How can an antibody hold a surface where acidic side chains lie right beside exposed hydrophobic ones? Nonpolar groups benefit from being covered, whereas a carboxylate taken out of water needs a new polar partner. This site on a bacterial transposase, formed by helices and loop residues, posed both demands to an antibody Fv. All structures here were modeled, and each verdict on binding was a prediction drawn from the modeled interface, with nothing measured.

Target sequence: MAKRNSKTAAQQCRYYEVDNIFVYMVETYINGNFETFRRLYHELNKDARRDFMDFLLSEVEPTYWREILKQII

Starting Fv: VH: QVQLVQSGAEVKKPGASVKVSCKASGYTDDDYYVNWVRQAPRQGLEWMGMILVSSGNTRYAQKFKDRVTMTRDTSTSTVYMELSSLRSEDTAVYYCARNLPNSIIPVPAAYWGQGTLVTVSS VL: DIVMTQTPLSLSVTPGQPASISCRSSESLLSRFGFTKLYWYLHKPGQPPQLLIYLASNRASGVPDRFSGSGSGTDFTLKISRVEAEDVGVYYCMQSLSEPYTFGGGTKVEIK

Computed backbone of the complex, before any changes:
């Protein structure tokens, strides 16, 4: 059972059986699964959410930044 | 189709400046980087810097930072590269190139303009 | 700056035969989040460079499947399984892990 603020990125990778949870989160957004994206983000602990922000702003195309950030509100 | 069309060839004297334009067509957004890369005669490719079209934010290779300025005009979908204090070794073909569209992870310099020959001679 | 070293400097290849180009970086090209920031370009005479391979091993759209990229860390290879006349040109690797982005010195491929 997934709780808010409870998982590291590695724990989420194991739980959802993906190699890179941050790529999976961005893919979930792109596929239109906005509620799933928000749930994935909020399951992460504070450190992992910070790492997701670093990933988004350093390694993801800028075209996705504004719209993904809106989904976190 | 993504197309980048650059301004025409230029002949300059040492000490002058050159401003090369790069006009985009076929794009639906402005949240991408345009890179500038040059090639001197019989030399390899050399990255000069890049500009994020949406913000105008720039990043320059240290070698050029004191002489290069990159700007954009979002109303015409055009980016510019200006190189000042020209020397003979600045003779090169100058290319603009944009990131691959629809990629989550940036892929720099995926689509290239046709190139602009700048000749610097006394 | 990350130095990119290509070998060989040139290749002369009989049509239909394979070719292999090596690119080595002075530092690992693996990003903090697991992406290898290595790219291959072909620069044909009279044309701008064209992207062949991105993120070490992904073929760009429209690039024939006879081109493949492999490698990790600091050692990378571009292979052409059957060289054709249209493959003539200078091949460059490039890294985008750190600024300035840097290219290898190039490998000229010719048909003999």
């Amino acid at each position: 059972m997934a709780k808010r603020n409870s998982k590291t990125a590695a724990q989420q990778c194991r739980y959802y059986e993906v190699d890179n949870i941050f790529v999976y989160m961005v893919e979930t957004y792109i596929n239109g699964n906005f509620e799933t994206f928000r749930r994935l983000y909020h399951e992460l602990n504070k450190d992992a959410r910070r790492d997701f922000m670093d990933f988004l702003l350093s390694e993801v195309e800028p075209t996705y930044w504004r719209e993904i950030l809106k989904q976190i509100i | 189709q993504v197309q980048l069309v650059q301004s025409g060839a230029e002949v300059k004297k040492p000490g002058a400046s050159v401003k090369v334009s790069c006009k985009a067509s076929g794009y639906t957004d402005d949240d991408y980087y345009v890179n500038w890369v040059r090639q001197a005669p019989r030399q390899g490719l050399e990255w000069m810097g890049m500009i994020l079209v949406s913000s105008g934010n720039t990043r320059y290779a240290q070698k050029f930072k004191d002489r290069v300025t990159m700007t954009r005009d979002t109303s015409t979908s055009t980016v510019y590269m200006e190189l000042s204090s020209l020397r003979s070794e600045d003779t090169a073909v100058y290319y603009c190139a944009r990131n691959l569209p629809n990629s989550i992870i940036p892929v720099p310099a995926a689509y290239w303009g046709q190139g602009t020959l700048v000749t610097v001679s006394s | 700056d990350i130095v990119m070293t290509q070998t060989p400097l040139s290749l002369s290849v009989t049509p239909g035969q394979p070719a292999s180009i090596s690119c080595r970086s002075s530092e690992s090209l693996l990003s903090r989040f697991g992406f290898t920031k290595l790219y291959w370009y072909l620069h044909k005479p009279g044309q701008p460079p064209q992207l062949l391979i991105y993120l070490a091993s992904n073929r760009a759209s429209g690039v024939p499947d006879r081109f493949s990229g492999s490698g990790s860390g600091t050692d990378f290879t571009l292979k052409i399984s059957r060289v054709e006349a249209e493959d003539v040109g200078v091949y460059y690797c490039m890294q985008s892990l750190s600024e300035p982005y840097t290219f290898g010195g190039g490998t000229k491929v010719e048909i003999k």

Binder residues carry H: for the heavy chain or L: for the light, and unprefixed residues belong to the target. Numbering is sequential along each chain and follows no antibody scheme.

In the starting model, which served as the first lead, CDR-H3 lay along target residues E59 to E61, with H:I104 reaching toward V26, E27 and I30. H:D31, H:Y33 and H:L52 gathered around P62. CDR-L1 set L:F33 and L:F35 against F55, while its polar side chains met D51, D54 and E59.

The first design, L:R32→N, was predicted to be damaging. The arginine had formed salt bridges with D51 and D54, whereas the shorter, neutral asparagine only grazed E59. The backbone hydrogen bond from L:F33 to E59 also disappeared. This acidic patch probably needed a long, positive side chain, and the arginine stayed.

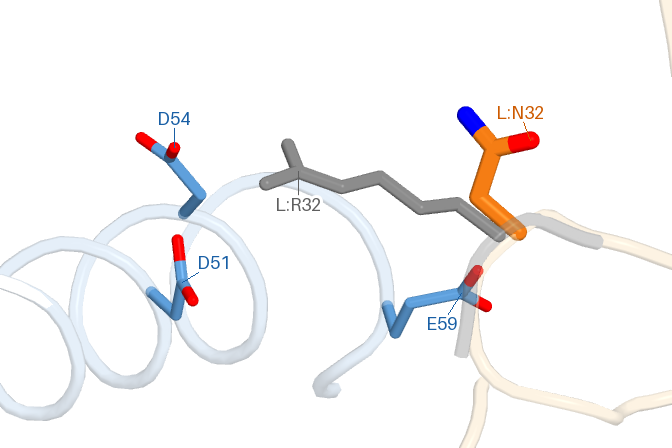
L:R32→N, with the old side chain in gray, the new one in orange, and target residues D51, D54 and E59 in blue. Here and below, any dashes link polar atoms that lie close in one sampled model; only those that persist from model to model count as bonds in the text.

H:S103→N/H:A110→G was predicted to be advantageous and became the current lead. Residue H:103 brushed E61 and Y64 both before and after, and H:110 had no lasting contact with the target in either form. The contacts did not explain the gain, and neither mutation could be credited alone.

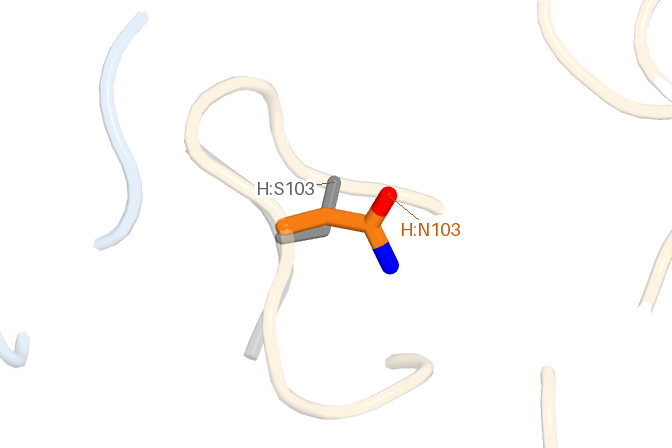
H:S103→N, with no target residue close enough to be drawn.

For H:P106→I/L:S31→N, the prediction was advantageous. Isoleucine kept the proline's packing on E59, V60 and E61, extended it to P62, and added a main-chain hydrogen bond with E59. Proline has no amide hydrogen, so replacing it plausibly supplied the donor. L:N31 hydrogen-bonded to E59 as serine had. Elsewhere H:L52 gained W65, although H:I104 and H:I105 gave up some hydrophobic packing. Both mutations were carried forward, their separate shares unknown.

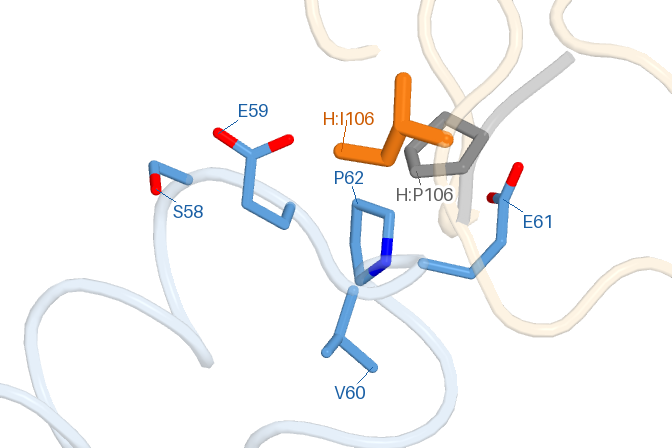
H:P106→I beside target residues S58 to P62.

H:N99→S/H:I105→T was predicted to be damaging relative to the current lead. Serine preserved the hydrogen bond to E61 but no longer packed against it, and threonine only skimmed E59, where isoleucine had rested. Smaller side chains may have loosened the fit of CDR-H3, and neither was kept.

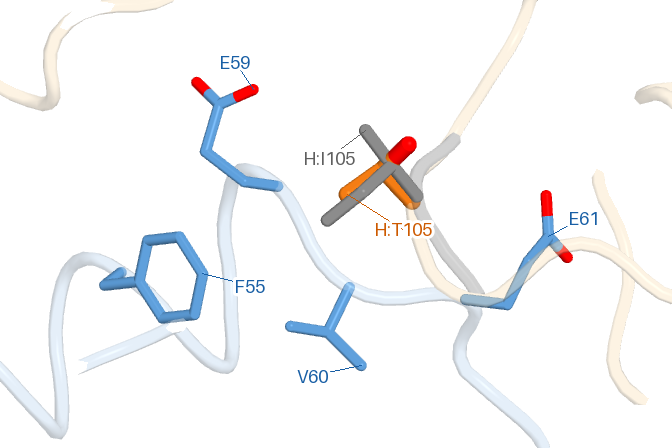
H:I105→T near target residues F55, E59, V60 and E61.

The pair H:D31→E/L:F35→R was predicted to be severely damaging. Glutamate packed on P62 and T63 just as aspartate had. Arginine gained a salt bridge with E59 but surrendered the ring's packing on F55 and E59. Since L:K37 already paired with E59, another charge may have been poor compensation for uncovering F55, although this design did not separate the two mutations.

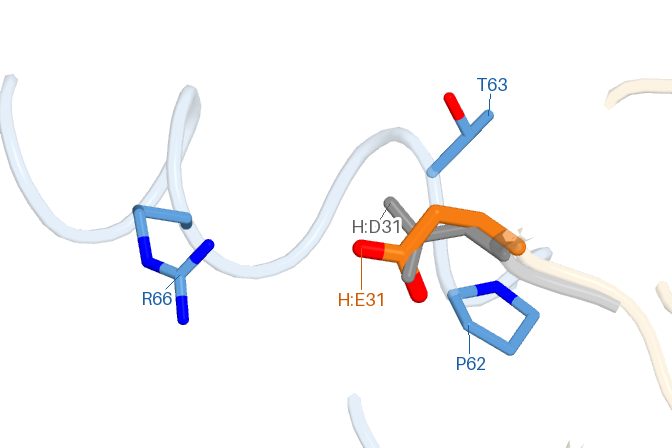
H:D31→E with target residues P62, T63 and R66.

H:N102→H was predicted to be tolerated, with essentially no change. Neither side chain made steady contact with the target, a reminder that a residue can belong to CDR-H3 without joining the interface. The current lead kept its asparagine.

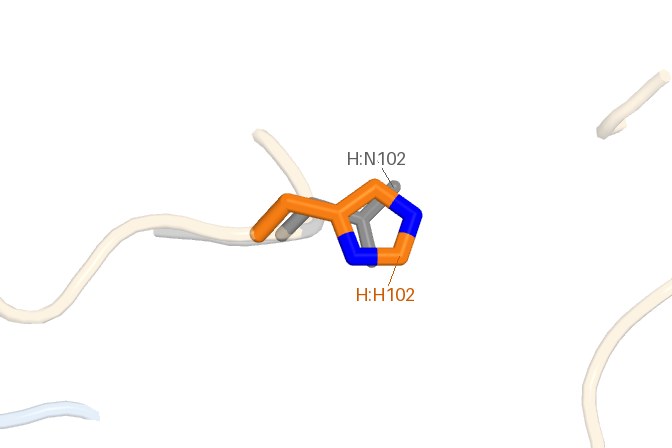
H:N102→H, with no target residue near enough to appear.

A damaging effect was predicted for H:D31→Y/H:I105→N. Tyrosine retained the packing on P62 and T63 and added a hydrogen bond to R66, while asparagine exchanged packing on E59 for a hydrogen bond to its backbone. New hydrogen bonds must repay the cost of stripping water from their partners, and these perhaps did not. The pair was dropped.

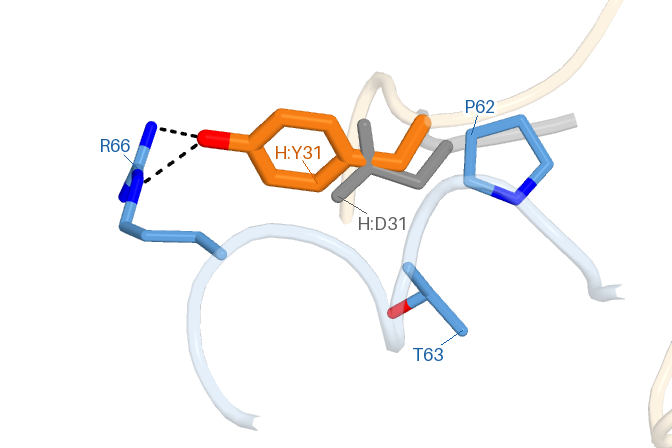
H:D31→Y with target residues P62, T63 and R66.

The single mutation H:I104→F was predicted to be advantageous. In the current lead, the isoleucine had packed only on I30. Phenylalanine spread across V23, V26, E27, I30 and Y64 while preserving the main-chain hydrogen bond with E61. The broad ring apparently covered a largely nonpolar helical surface that isoleucine had left partly open. This design became the current lead.

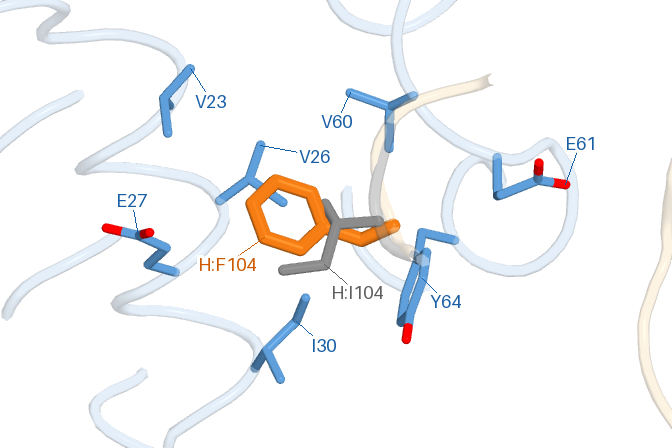
H:I104→F among target residues V23, V26, E27, I30, V60, E61 and Y64.

H:Y33→R/L:F33→N was predicted to be strongly damaging. The heavy-chain tyrosine had lain against P62, but arginine found no stable partner, and H:L52 lost P62 and W65 as well. In the light chain, asparagine still touched F55 and made hydrogen bonds to S58 and E59, yet it lost F22, D54 and the backbone bond to N20. Removing aromatic cover from separate parts of the site was the likely cause.

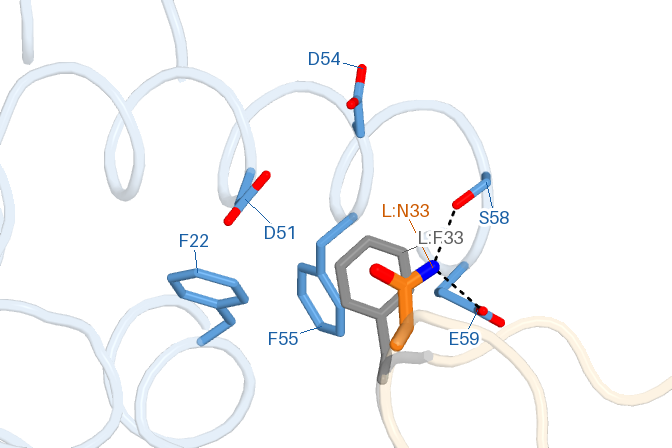
L:F33→N with target residues F22, D51, D54, F55, S58 and E59.

With H:F104→H/L:K37→Y, the predicted effect was severely damaging. The complex could not be modeled in a reliable arrangement, so the new contacts were unknown. The mutations put a more polar ring in place of the one on the hydrophobic patch and removed the charge that had paired with E59. Either could have mattered.

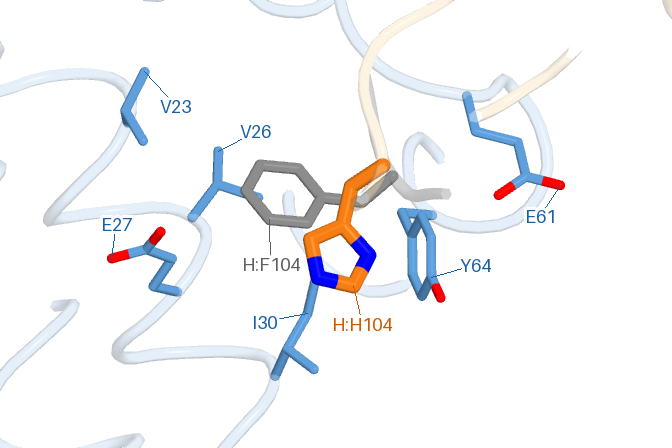
H:F104→H with target residues V23, V26, E27, I30, E61 and Y64.

H:I106→K/L:F35→L was predicted to be damaging. Lysine maintained the main-chain bond with E59 and added a hydrogen bond to the S58 backbone, but let go of P62. Leucine touched E59 without reaching F55. Although H:I105 picked up F55, H:L52 and H:N99 lost packing, so the cost may have been spread across the interface.

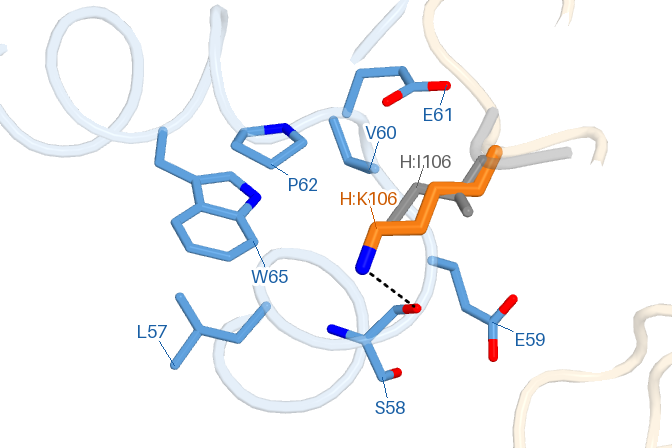
H:I106→K alongside target residues L57 to P62 and W65.

In CDR-H1, H:Y32→N was predicted to be tolerated, leaving the current lead in place. Both residues made only glancing contact with E61 and P62. Unlike its neighbor H:Y33, this tyrosine had little packing to lose.

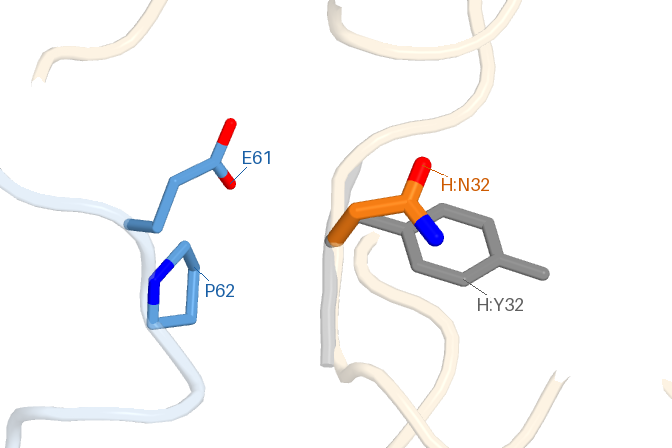
H:Y32→N near target residues E61 and P62.

The prediction for H:I105→H was damaging. By now the isoleucine only brushed F55, E59 and E61, and histidine brushed just the glutamates. Nearby, H:F104 gained V60 and L:F33 lost its packing on E59. These small shifts gave no clear explanation, but the result agreed with the paired designs that had placed polar threonine or asparagine here.

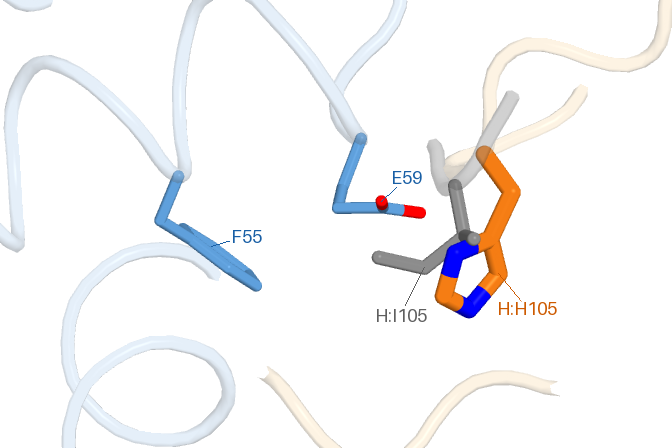
H:I105→H near target residues F55 and E59.

H:F104→I/H:I106→K was predicted to be damaging. Restoring isoleucine at H:104 shrank its packing to I30 alone, undoing the earlier gain. Lysine again bonded to the backbones of S58 and E59, and this time retained P62. The missing ring could have accounted for the result, and whatever lysine contributed did not make up for it.

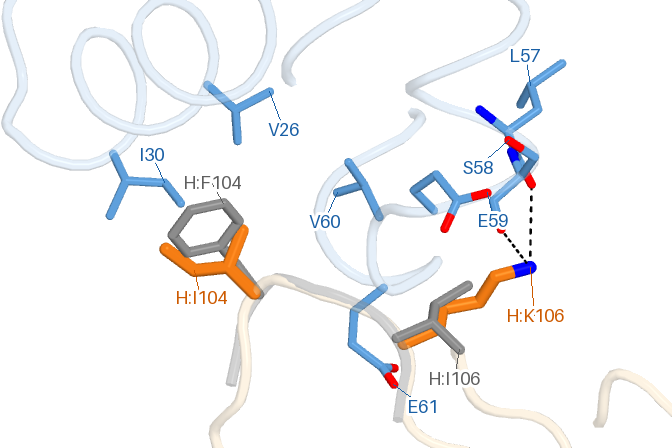
H:F104→I/H:I106→K with target residues V26, I30 and L57 to E61.

Together, H:I106→Y/L:F33→H were predicted to be highly damaging. Tyrosine kept the main-chain bond with E59 but no longer packed on E61 or P62. Histidine made hydrogen bonds to D54 and the F55 backbone while losing its packing on F22 and D54. As with asparagine at L:33, added polar bonds came with lost hydrophobic contact, though both designs carried a second mutation that may have shared the blame.

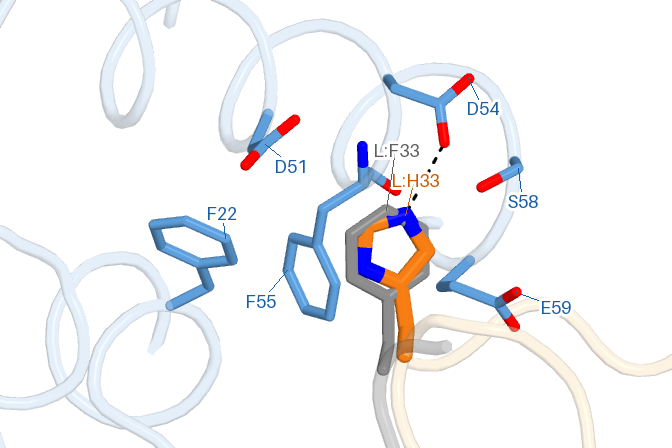
L:F33→H with target residues F22, D51, D54, F55, S58 and E59.

H:N103→T was predicted to be tolerated but brought no advantage and was not retained. Threonine, like asparagine, scarcely reached E61, suggesting that the target had little preference between these small polar groups.

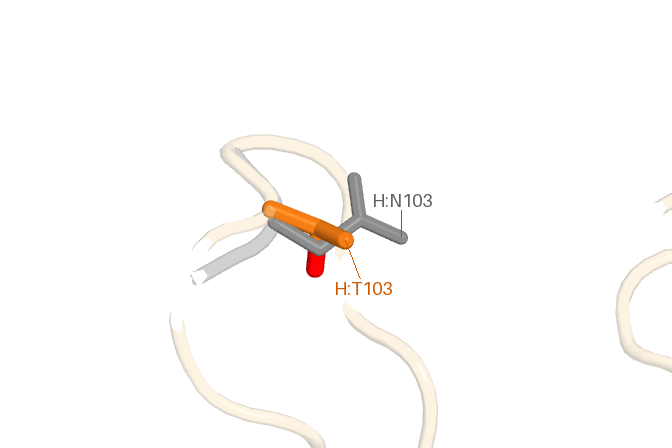
H:N103→T, with no target residue close enough to be shown.

Removing a side chain through H:D31→G was predicted to be tolerated, with no appreciable change. Glycine lost the packing on P62 and some hydrogen bonding to T63, but the bond between their main chains survived. The aspartate side chain therefore seemed dispensable, although the current lead kept it.

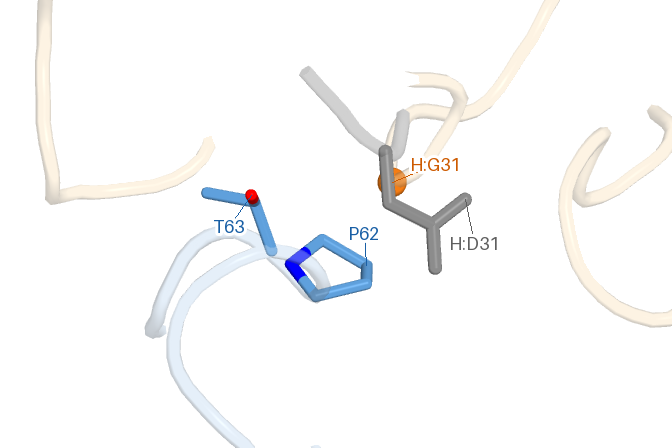
H:D31→G beside target residues P62 and T63.

The best design overall was the one that introduced H:F104. It combined H:S103→N/H:I104→F/H:P106→I/H:A110→G/L:S31→N, had a confidently modeled interface, and was predicted to bind far better than the starting Fv.

Final Fv: VH: QVQLVQSGAEVKKPGASVKVSCKASGYTDDDYYVNWVRQAPRQGLEWMGMILVSSGNTRYAQKFKDRVTMTRDTSTSTVYMELSSLRSEDTAVYYCARNLPNNFIIVPAGYWGQGTLVTVSS VL: DIVMTQTPLSLSVTPGQPASISCRSSESLLNRFGFTKLYWYLHKPGQPPQLLIYLASNRASGVPDRFSGSGSGTDFTLKISRVEAEDVGVYYCMQSLSEPYTFGGGTKVEIK

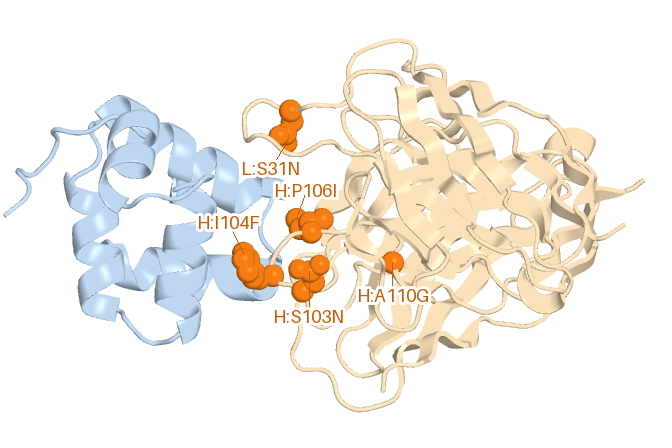
The whole final complex, with the target in pale blue, the binder in pale orange, and side chains that differ from the start as orange spheres.

The predictions favored a binder that covered this target's nonpolar surfaces while giving its acids partners. The clearest preferences, each isolated by a single mutation, were phenylalanine at H:104 against V23, V26, I30 and Y64, arginine at L:32 against D51 and D54, and isoleucine over histidine at H:105. Paired mutations pointed, less firmly, to isoleucine at H:106 with its backbone free to bond to E59, and to aromatic rings at L:33 and L:35 over F55 and at H:33 over P62. In the favored model, L:K37 and L:N31 also partnered E59, and H:N99 partnered E61.

The changes made singly at H:31, H:32, H:102 and H:103 were predicted to matter little. What the predictions disfavored was removing the positive charge at L:32, placing polar residues at H:105, and trading well-packed rings for smaller or more polar side chains, even when the trade offered a new hydrogen bond or salt bridge.